An aspartate on a helix of the target, a STAS/SEC14 domain-containing protein from Hymenobacter, stands out as a charged spot beside a largely nonpolar surface. A helical minibinder of 68 residues is modelled against this site. All structures and effects described here come from prediction rather than measurement, and real binding may differ.

The target's sequence is: MSASESAARSITYRPDLGLLIGRWFMNAPVATLQADYRALLAAAQEHHVGRWLLDVRRRDQLDPTLGQWTTGTFYPEASRQLAPLQLRIAVLCSPARLAVYADSARQQEYLNYGLAAERPYQLQLFGDEGQAMNWLNG

The starting binder's sequence is: MSFEKAFEEFERLVEKYKNNPQKVKKAIYFIILLFGTGHLEKIARAAGMTVEEVKRAAEEVKEQMRRQ

Predicted starting complex, target first:
């Protein structure tokens, strides 16, 4: 599966870039997002790709439950299933995320957990797509 | 999204948090996290700080978060 798309999001494997790209075009319930993340992992397993760009610029309504699940449950499991590939995840954020992260201790907590060097995955946040791409390829 | 749009939001947050230095430091940390260090002079000017104070603030928040 090299691509899948709905009105709400797309998942595209770019073999020319060696990346899996997930883009969300709108906010969605946590259960829908969890299914999207599982679809990302299925695509990553199919194409043997551990470099993911997640474009969440249009998904600004953050639920701490999702952040807790991704950093603490989903990404560790994805890392195990993709081994020996190193999972590296760049998250492309909108300006609205500045206020969310500055104001919410719970969001700061889950972000800090995910950013820690001792995770089996590498997670980094970006405001610029070019910088995210460069980091994924570096 | 360009740095300019994020910088407009940053300016709004600095004014909103003018009586809460810790939240200003968090806003500094997060805009640097998102865009790197290529805009430190502009960030410093908006926050009423020197570039060295901005760097220190970002590192303080990063360390605080690592210990949480």
């Amino acid at each position: 599966m090299s691509a899948s798309e709905s009105a709400a999001r797309s998942i595209t494997y770019r073999p020319d870039l060696g990346l899996l790209i997930g883009r969300w075009f709108m906010n969605a319930p946590v259960a829908t997002l969890q299914a999207d993340y599982r679809a990302l992992l299925a695509a990553a397993q199919e194409h043997h790709v551990g470099r993911w760009l997640l474009d969440v610029r249009r998904r600004d309504q953050l639920d701490p439950t999702l952040g807790q699940w991704t950093t603490g449950t989903f990404y560790p499991e994805a890392s195990r299933q993709l081994a020996p590939l190193q999972l590296r995840i760049a998250v492309l954020c909108s300006p609205a995320r500045l206020a969310v992260y500055a104001d919410s201790a719970r969001q700061q907590e889950y972000l800090n957990y995910g950013l820690a060097a001792e995770r089996p995955y590498q997670l980094q946040l970006f405001g610029d797509e070019g910088q995210a791409m460069n980091w994924l390829n570096g | 999204m360009s740095f300019e749009k994020a910088f407009e939001e940053f300016e709004r947050l600095v004014e909103k948090y003018k009586n809460n230095p810790q939240k200003v430091k968090k806003a500094i940390y997060f805009i640097i996290l998102l865009f790197g260090t290529g805009h430190l002079e502009k960030i410093a000017r908006a926050a009423g700080m020197t570039v060295e104070e901005v760097k220190r603030a970002a590192e303080e928040v990063k360390e605080q978060m690592r210990r949480q």

The binder's M65, on helix 4, rests against the target's Q108 and N112 and makes a backbone hydrogen bond to N112. Would you expect M65N to help the binder engage the target?

No, it should hinder engagement severely. The mutant has no reliable predicted pose, so its contacts cannot be read. Asparagine is shorter and more polar than methionine, and probably cannot cover the same surface.

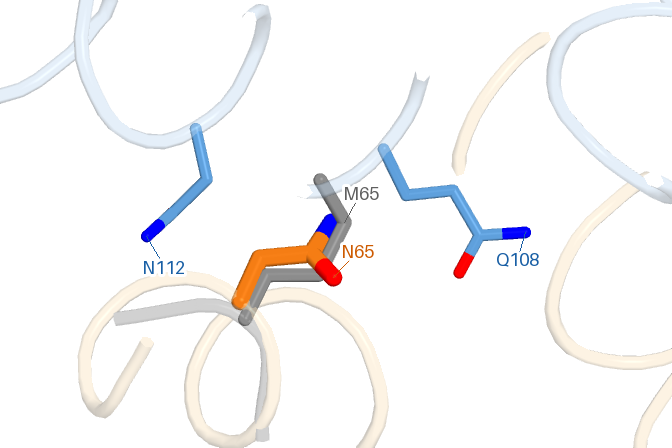
M65N is laid onto the earlier design's pose near target Q108 and N112, with the old side chain gray, the new one orange and the target's residues blue. In every panel, a dashed line is a polar contact in that particular model; the discussion ignores those that don't recur across predictions.

On helix 2, the binder's F35 lies against G127 in a target loop. How would you characterise the effect of F35R on binding?

Very unfavourable: predicted binding suffers greatly, and the binder's placement becomes uncertain. Glycine leaves its backbone exposed for a flat ring to cover, and a flexible, charged arginine is probably a poor substitute.

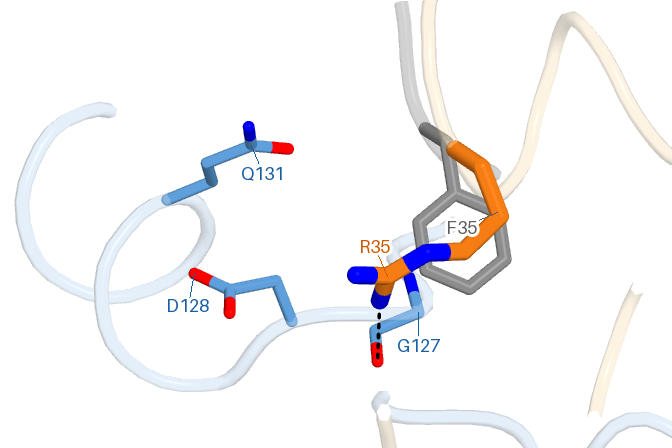
F35R is shown with target G127, D128 and Q131.

Hypothetically, would F35Y, which adds a hydroxyl to that same ring over the target's G127, make binding worse or better?

Better, by prediction, and the change is carried forward. Y35 still covers G127, while the binder's L33 loses its firm contact with target L125. The contacts do not explain the gain, though tyrosine may keep the ring's packing while offering a tip better suited to water.

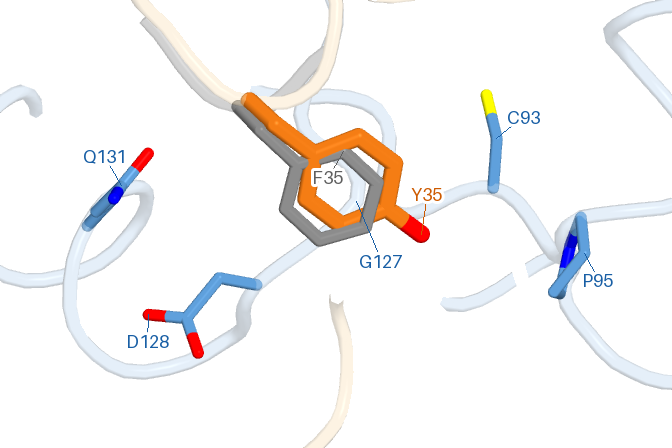
F35Y is shown with target C93, P95, G127, D128 and Q131.

The binder's F7, on helix 1, has no steady contact with the target. If the bar is the best design so far, which carries Y35, does the F7L mutant clear it?

Yes, it is predicted to surpass it, and L7 is kept. Leucine makes no steady target contact either, so any benefit is probably indirect, perhaps through a more stable helix or a better fit within the binder.

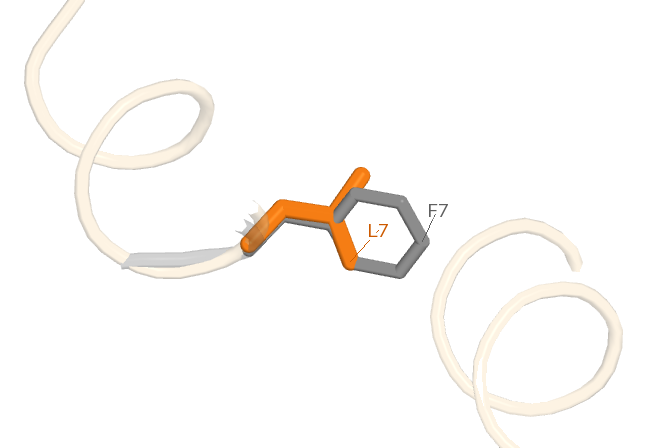
F7L is shown, with no target residue close enough to be drawn.

The binder's F30, on helix 2, nestles among the target's Y101, A102, Q108 and L111. Is F30V positive, negative or null for predicted affinity?

Strongly negative, most likely. No dependable pose emerges. Valine is hydrophobic but probably too small to span the surface the ring covers, and its branching near the backbone is less suited to a helix.

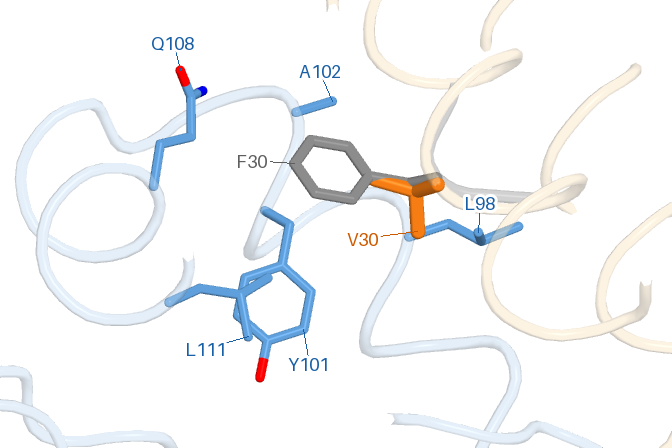
F30V is laid onto the earlier design's pose among target L98, Y101, A102, Q108 and L111.

A27, on the binder's helix 2, only grazes the target's A102. Would you expect A27M to help engagement?

No, it should hinder it. M27 merely brushes target L98 and A102, while helix 1 loses contacts: E9 with target L98, Y17 with target A102, and the salt bridge from K16 to the target's aspartate, D103. The larger side chain seems to crowd the interface and nudge that helix away.

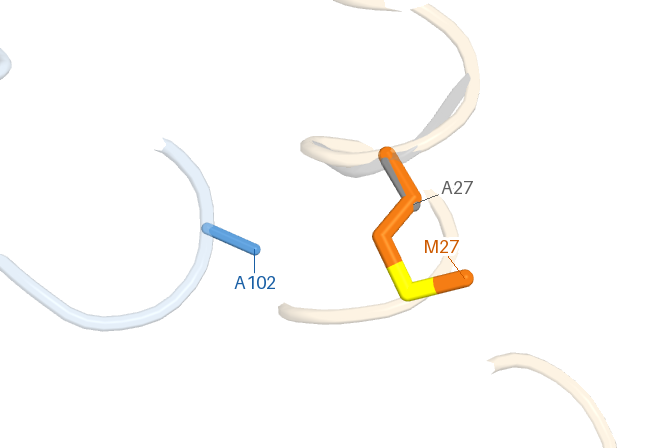
A27M is shown beside target A102.

The binder's E9, on helix 1, leans on the target's P95 and L98. How would you characterise the effect of E9R?

Very unfavourable: computed binding falls sharply, and the mutant cannot be placed with confidence. E9 has no salt bridge to the target to lose, so the trouble may be arginine's bulk, or its positive charge on a helix that already carries several lysines.

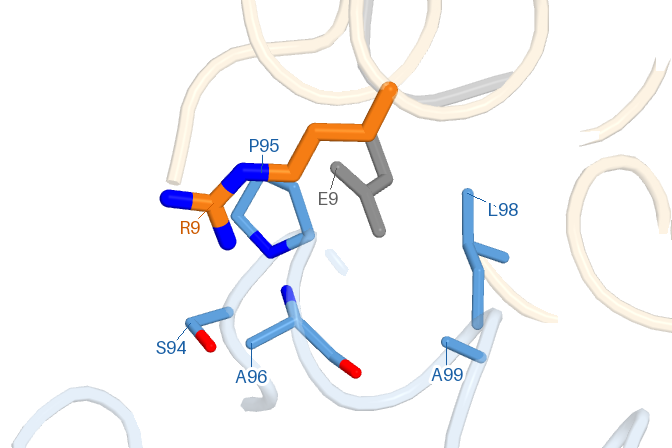
E9R is laid onto the earlier design's pose near target S94, P95, A96, L98 and A99.

F30Q puts an amide in place of the binder's ring among target Y101, A102, Q108 and L111. Hypothetically, would it make binding worse or better?

Far worse, in the prediction, with no trustworthy pose. Glutamine reaches farther than valine but is polar. Together, the two mutants suggest that this spot needs both size and a nonpolar face.

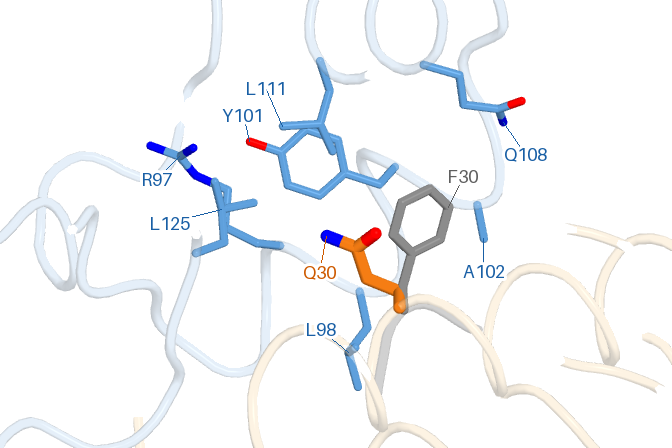
F30Q is laid onto the earlier design's pose among target residues including Y101, A102, Q108 and L111.

The binder's Y29, on helix 2, makes only glancing contact with the target's L115. Is the Y29E mutant at least as good as the best design so far?

No, it is predicted to fall short. E29 has no steady target contact, and the binder's L34 loses its packing against target L98. A carboxylate is a poor partner for leucine, and the tyrosine may also help to position helix 2.

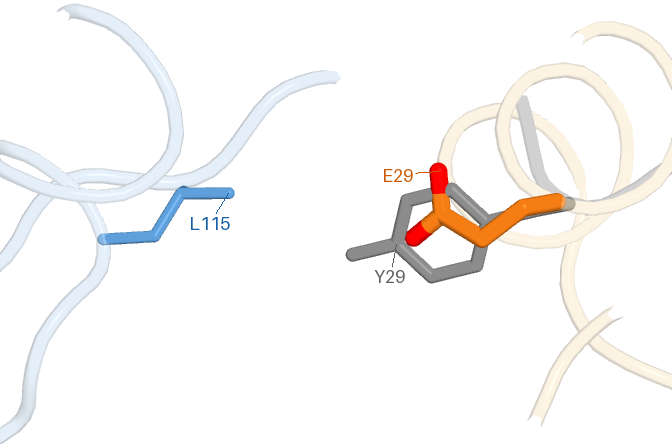
Y29E is shown beside target L115.

In the best design so far, the binder's M65 still lies along the target's Q108 and N112. Would you rate M65E as positive, negative or null for predicted affinity?

Negative, most likely. E65 keeps the contact with N112 but loses Q108. The setback is milder than with asparagine, although that was tried in an earlier design. Glutamate's extra length may preserve some packing, but neither polar residue appears to replace methionine's long nonpolar chain.

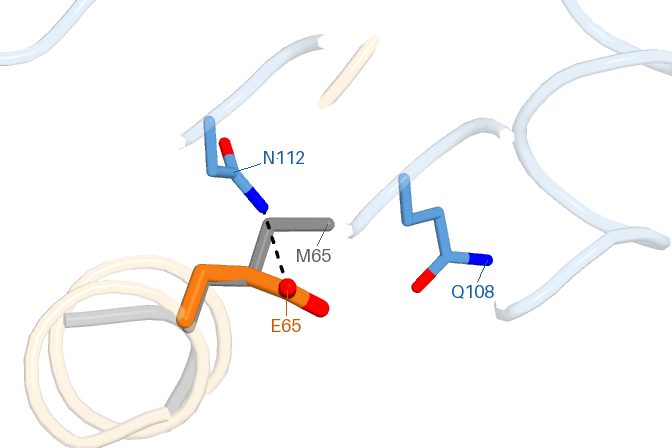
M65E is shown with target Q108 and N112.

The binder's L33, on helix 2, now lightly touches the target's L111, L115 and L125. Would you expect L33H to help engagement?

No, it should hinder it greatly. H33 does settle against L115 and L125, but the binder's F30 loses contact with target A102. A polar ring among leucines may give up water without gaining a hydrogen bond, and may disturb F30. Closer contact need not mean a better design.

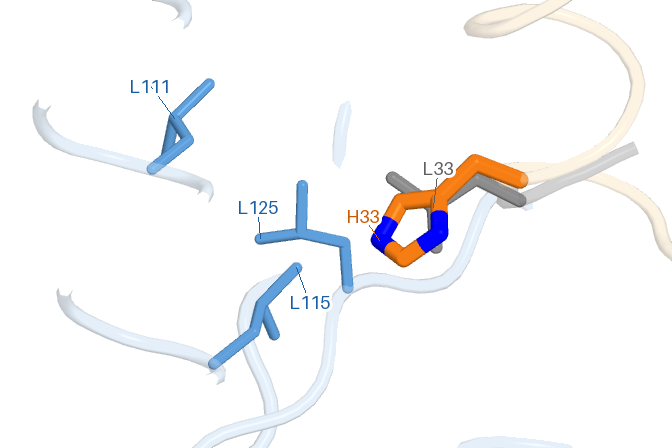
L33H is shown with target L111, L115 and L125.

Next along helix 2, the binder's L34 fits against the target's C93, L98, L125 and F126, and its backbone hydrogen-bonds to that of G127. How would you characterise the effect of L34Q?

Very unfavourable: modelled binding suffers badly, and no convincing pose remains. Glutamine could in principle make the same backbone bond, so the likelier problem is burying an amide in a hydrophobic pocket.

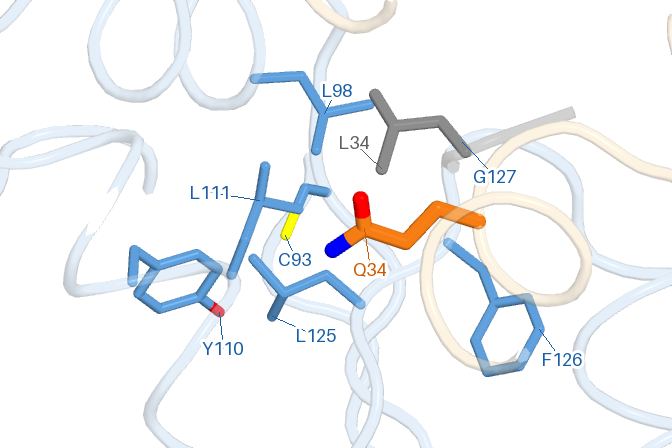
L34Q is shown among target residues including C93, L98, L125, F126 and G127.

The binder's Y35 covers the target's G127. Hypothetically, would Y35I make binding worse or better?

Much worse, as computed. I35 leaves G127 and only skims target Q131. The binder's A6 also loses target P95, and its L34 loses target F126. With both isoleucine and arginine faring poorly, the position seems to need a flat aromatic ring, beyond mere hydrophobicity or length.

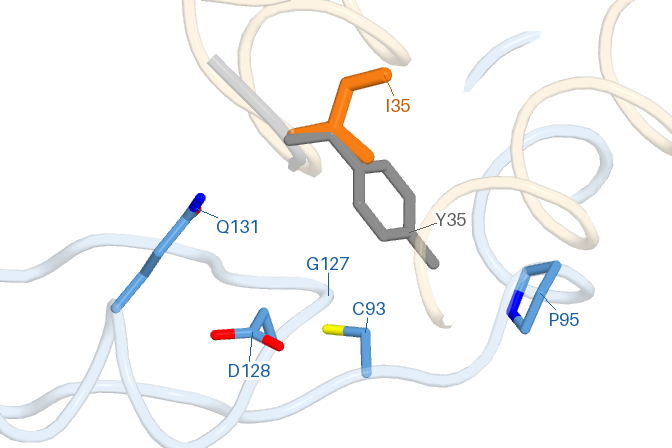
Y35I is shown with target C93, P95, G127, D128 and Q131.

M1, in the loop at the start of the binder, has no lasting contact with the target. Does the M1S mutant meet the standard of the best design so far?

Yes, it is predicted to exceed it, so S1 is carried forward with L7 and Y35. Serine has no lasting target contact either, leaving the gain unexplained by the interface. It may suit an exposed chain end or help cap helix 1.

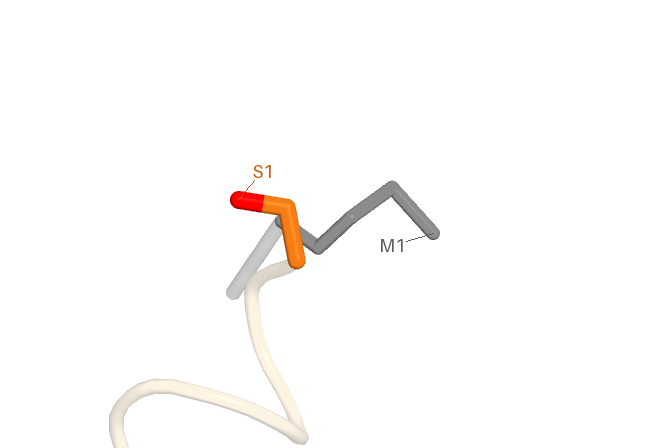
M1S is shown, with no target residue near enough to be drawn.

The binder's E9 still rests on the target's P95 and L98. Is E9V positive, negative or null for predicted affinity?

Null, most likely, and E9 stays. V9 touches the same target residues. Elsewhere, the binder's K5 gains contact with P95, while its Y17 loses packing against target A102 and D103, and its K26 against A102. Negative charge at position 9 thus seems dispensable, which fits the idea that arginine's own size or charge causes its trouble.

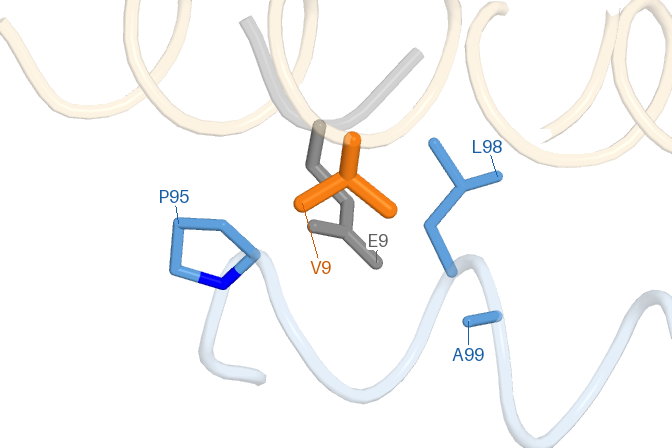
E9V is shown with target P95, L98 and A99.

The binder's K26, on helix 2, lies across the target's A102 and Q108 and hydrogen-bonds to Q108. Would you expect K26Q to help engagement?

No, it should hinder it. Q26 only brushes those residues, the hydrogen bond is gone, and the binder's Y17 loses its packing against target D103. Glutamine can form hydrogen bonds too, but probably lacks the reach that lysine provides here.

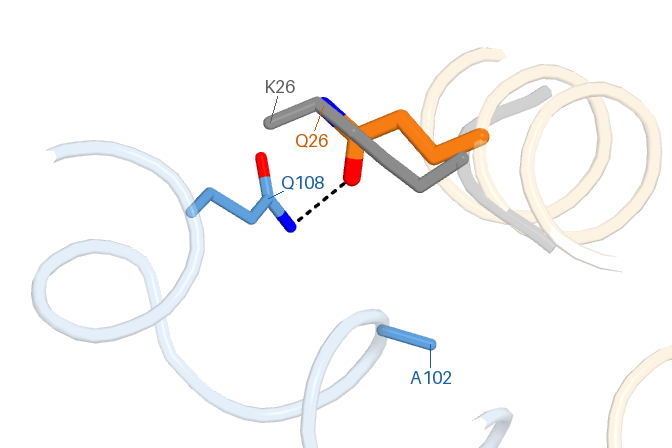
K26Q is shown with target A102 and Q108.

The binder's L34 remains seated among target C93, L98, L125 and F126, with its backbone bond to G127. How would you characterise the effect of L34H?

Very unfavourable: expected binding drops steeply, and the mutant finds no well-defined position. Histidine, like glutamine, brings polar atoms and a different shape to a pocket that appears to prefer a nonpolar side chain.

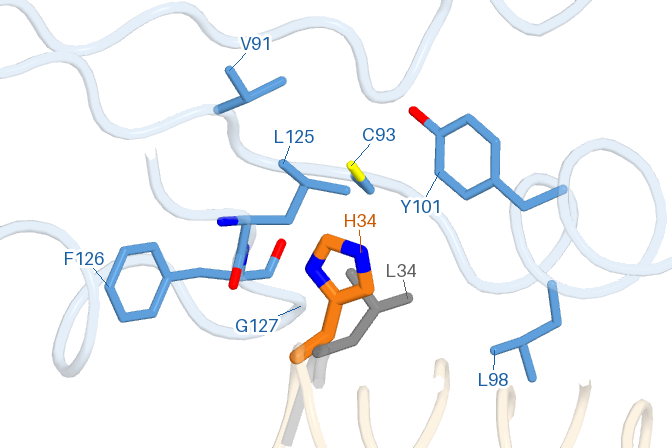
L34H is laid onto the earlier design's pose among target residues including C93, L98, L125, F126 and G127.

The best design overall carries M1S, F7L and F35Y. It is predicted to be far better than the start, and its interface is modelled with confidence. Its sequence is: SSFEKALEEFERLVEKYKNNPQKVKKAIYFIILLYGTGHLEKIARAAGMTVEEVKRAAEEVKEQMRRQ

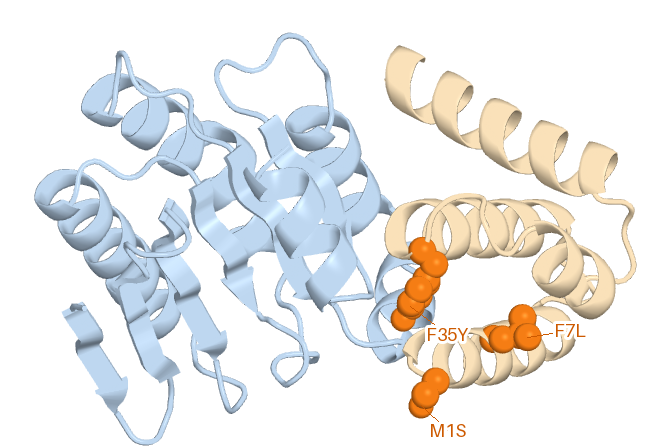
The whole final complex is shown with the target pale blue, the binder pale orange and the side chains that differ from the start as orange spheres.

Against this target, the predictions favour a nonpolar core on the binder's helix 2. They prefer a large aromatic residue at position 30 against target Y101, A102, Q108 and L111, and leucine at 34 in the pocket of C93, L98, L125 and F126, with a backbone bond to G127. Leucine at 33 suits target L115 and L125, and a flat ring at 35, tyrosine ahead of phenylalanine, suits G127.

Around that core, the favoured binder keeps the long K26 reaching target Q108, and M65 lying along Q108 and N112. Its K16, Y17 and K23 surround target D103, while its A6, L13 and I31 cover target P95, L98 and A99, though none of these binder residues is varied directly. Position 9 accepts glutamate or valine, and away from the interface S1 and L7 are preferred. The predictions argue against polar replacements at 30, 33, 34 and 65, losing the ring at 30 or 35, methionine's bulk at 27, glutamate at 29, a shorter reach at 26 and arginine at 9.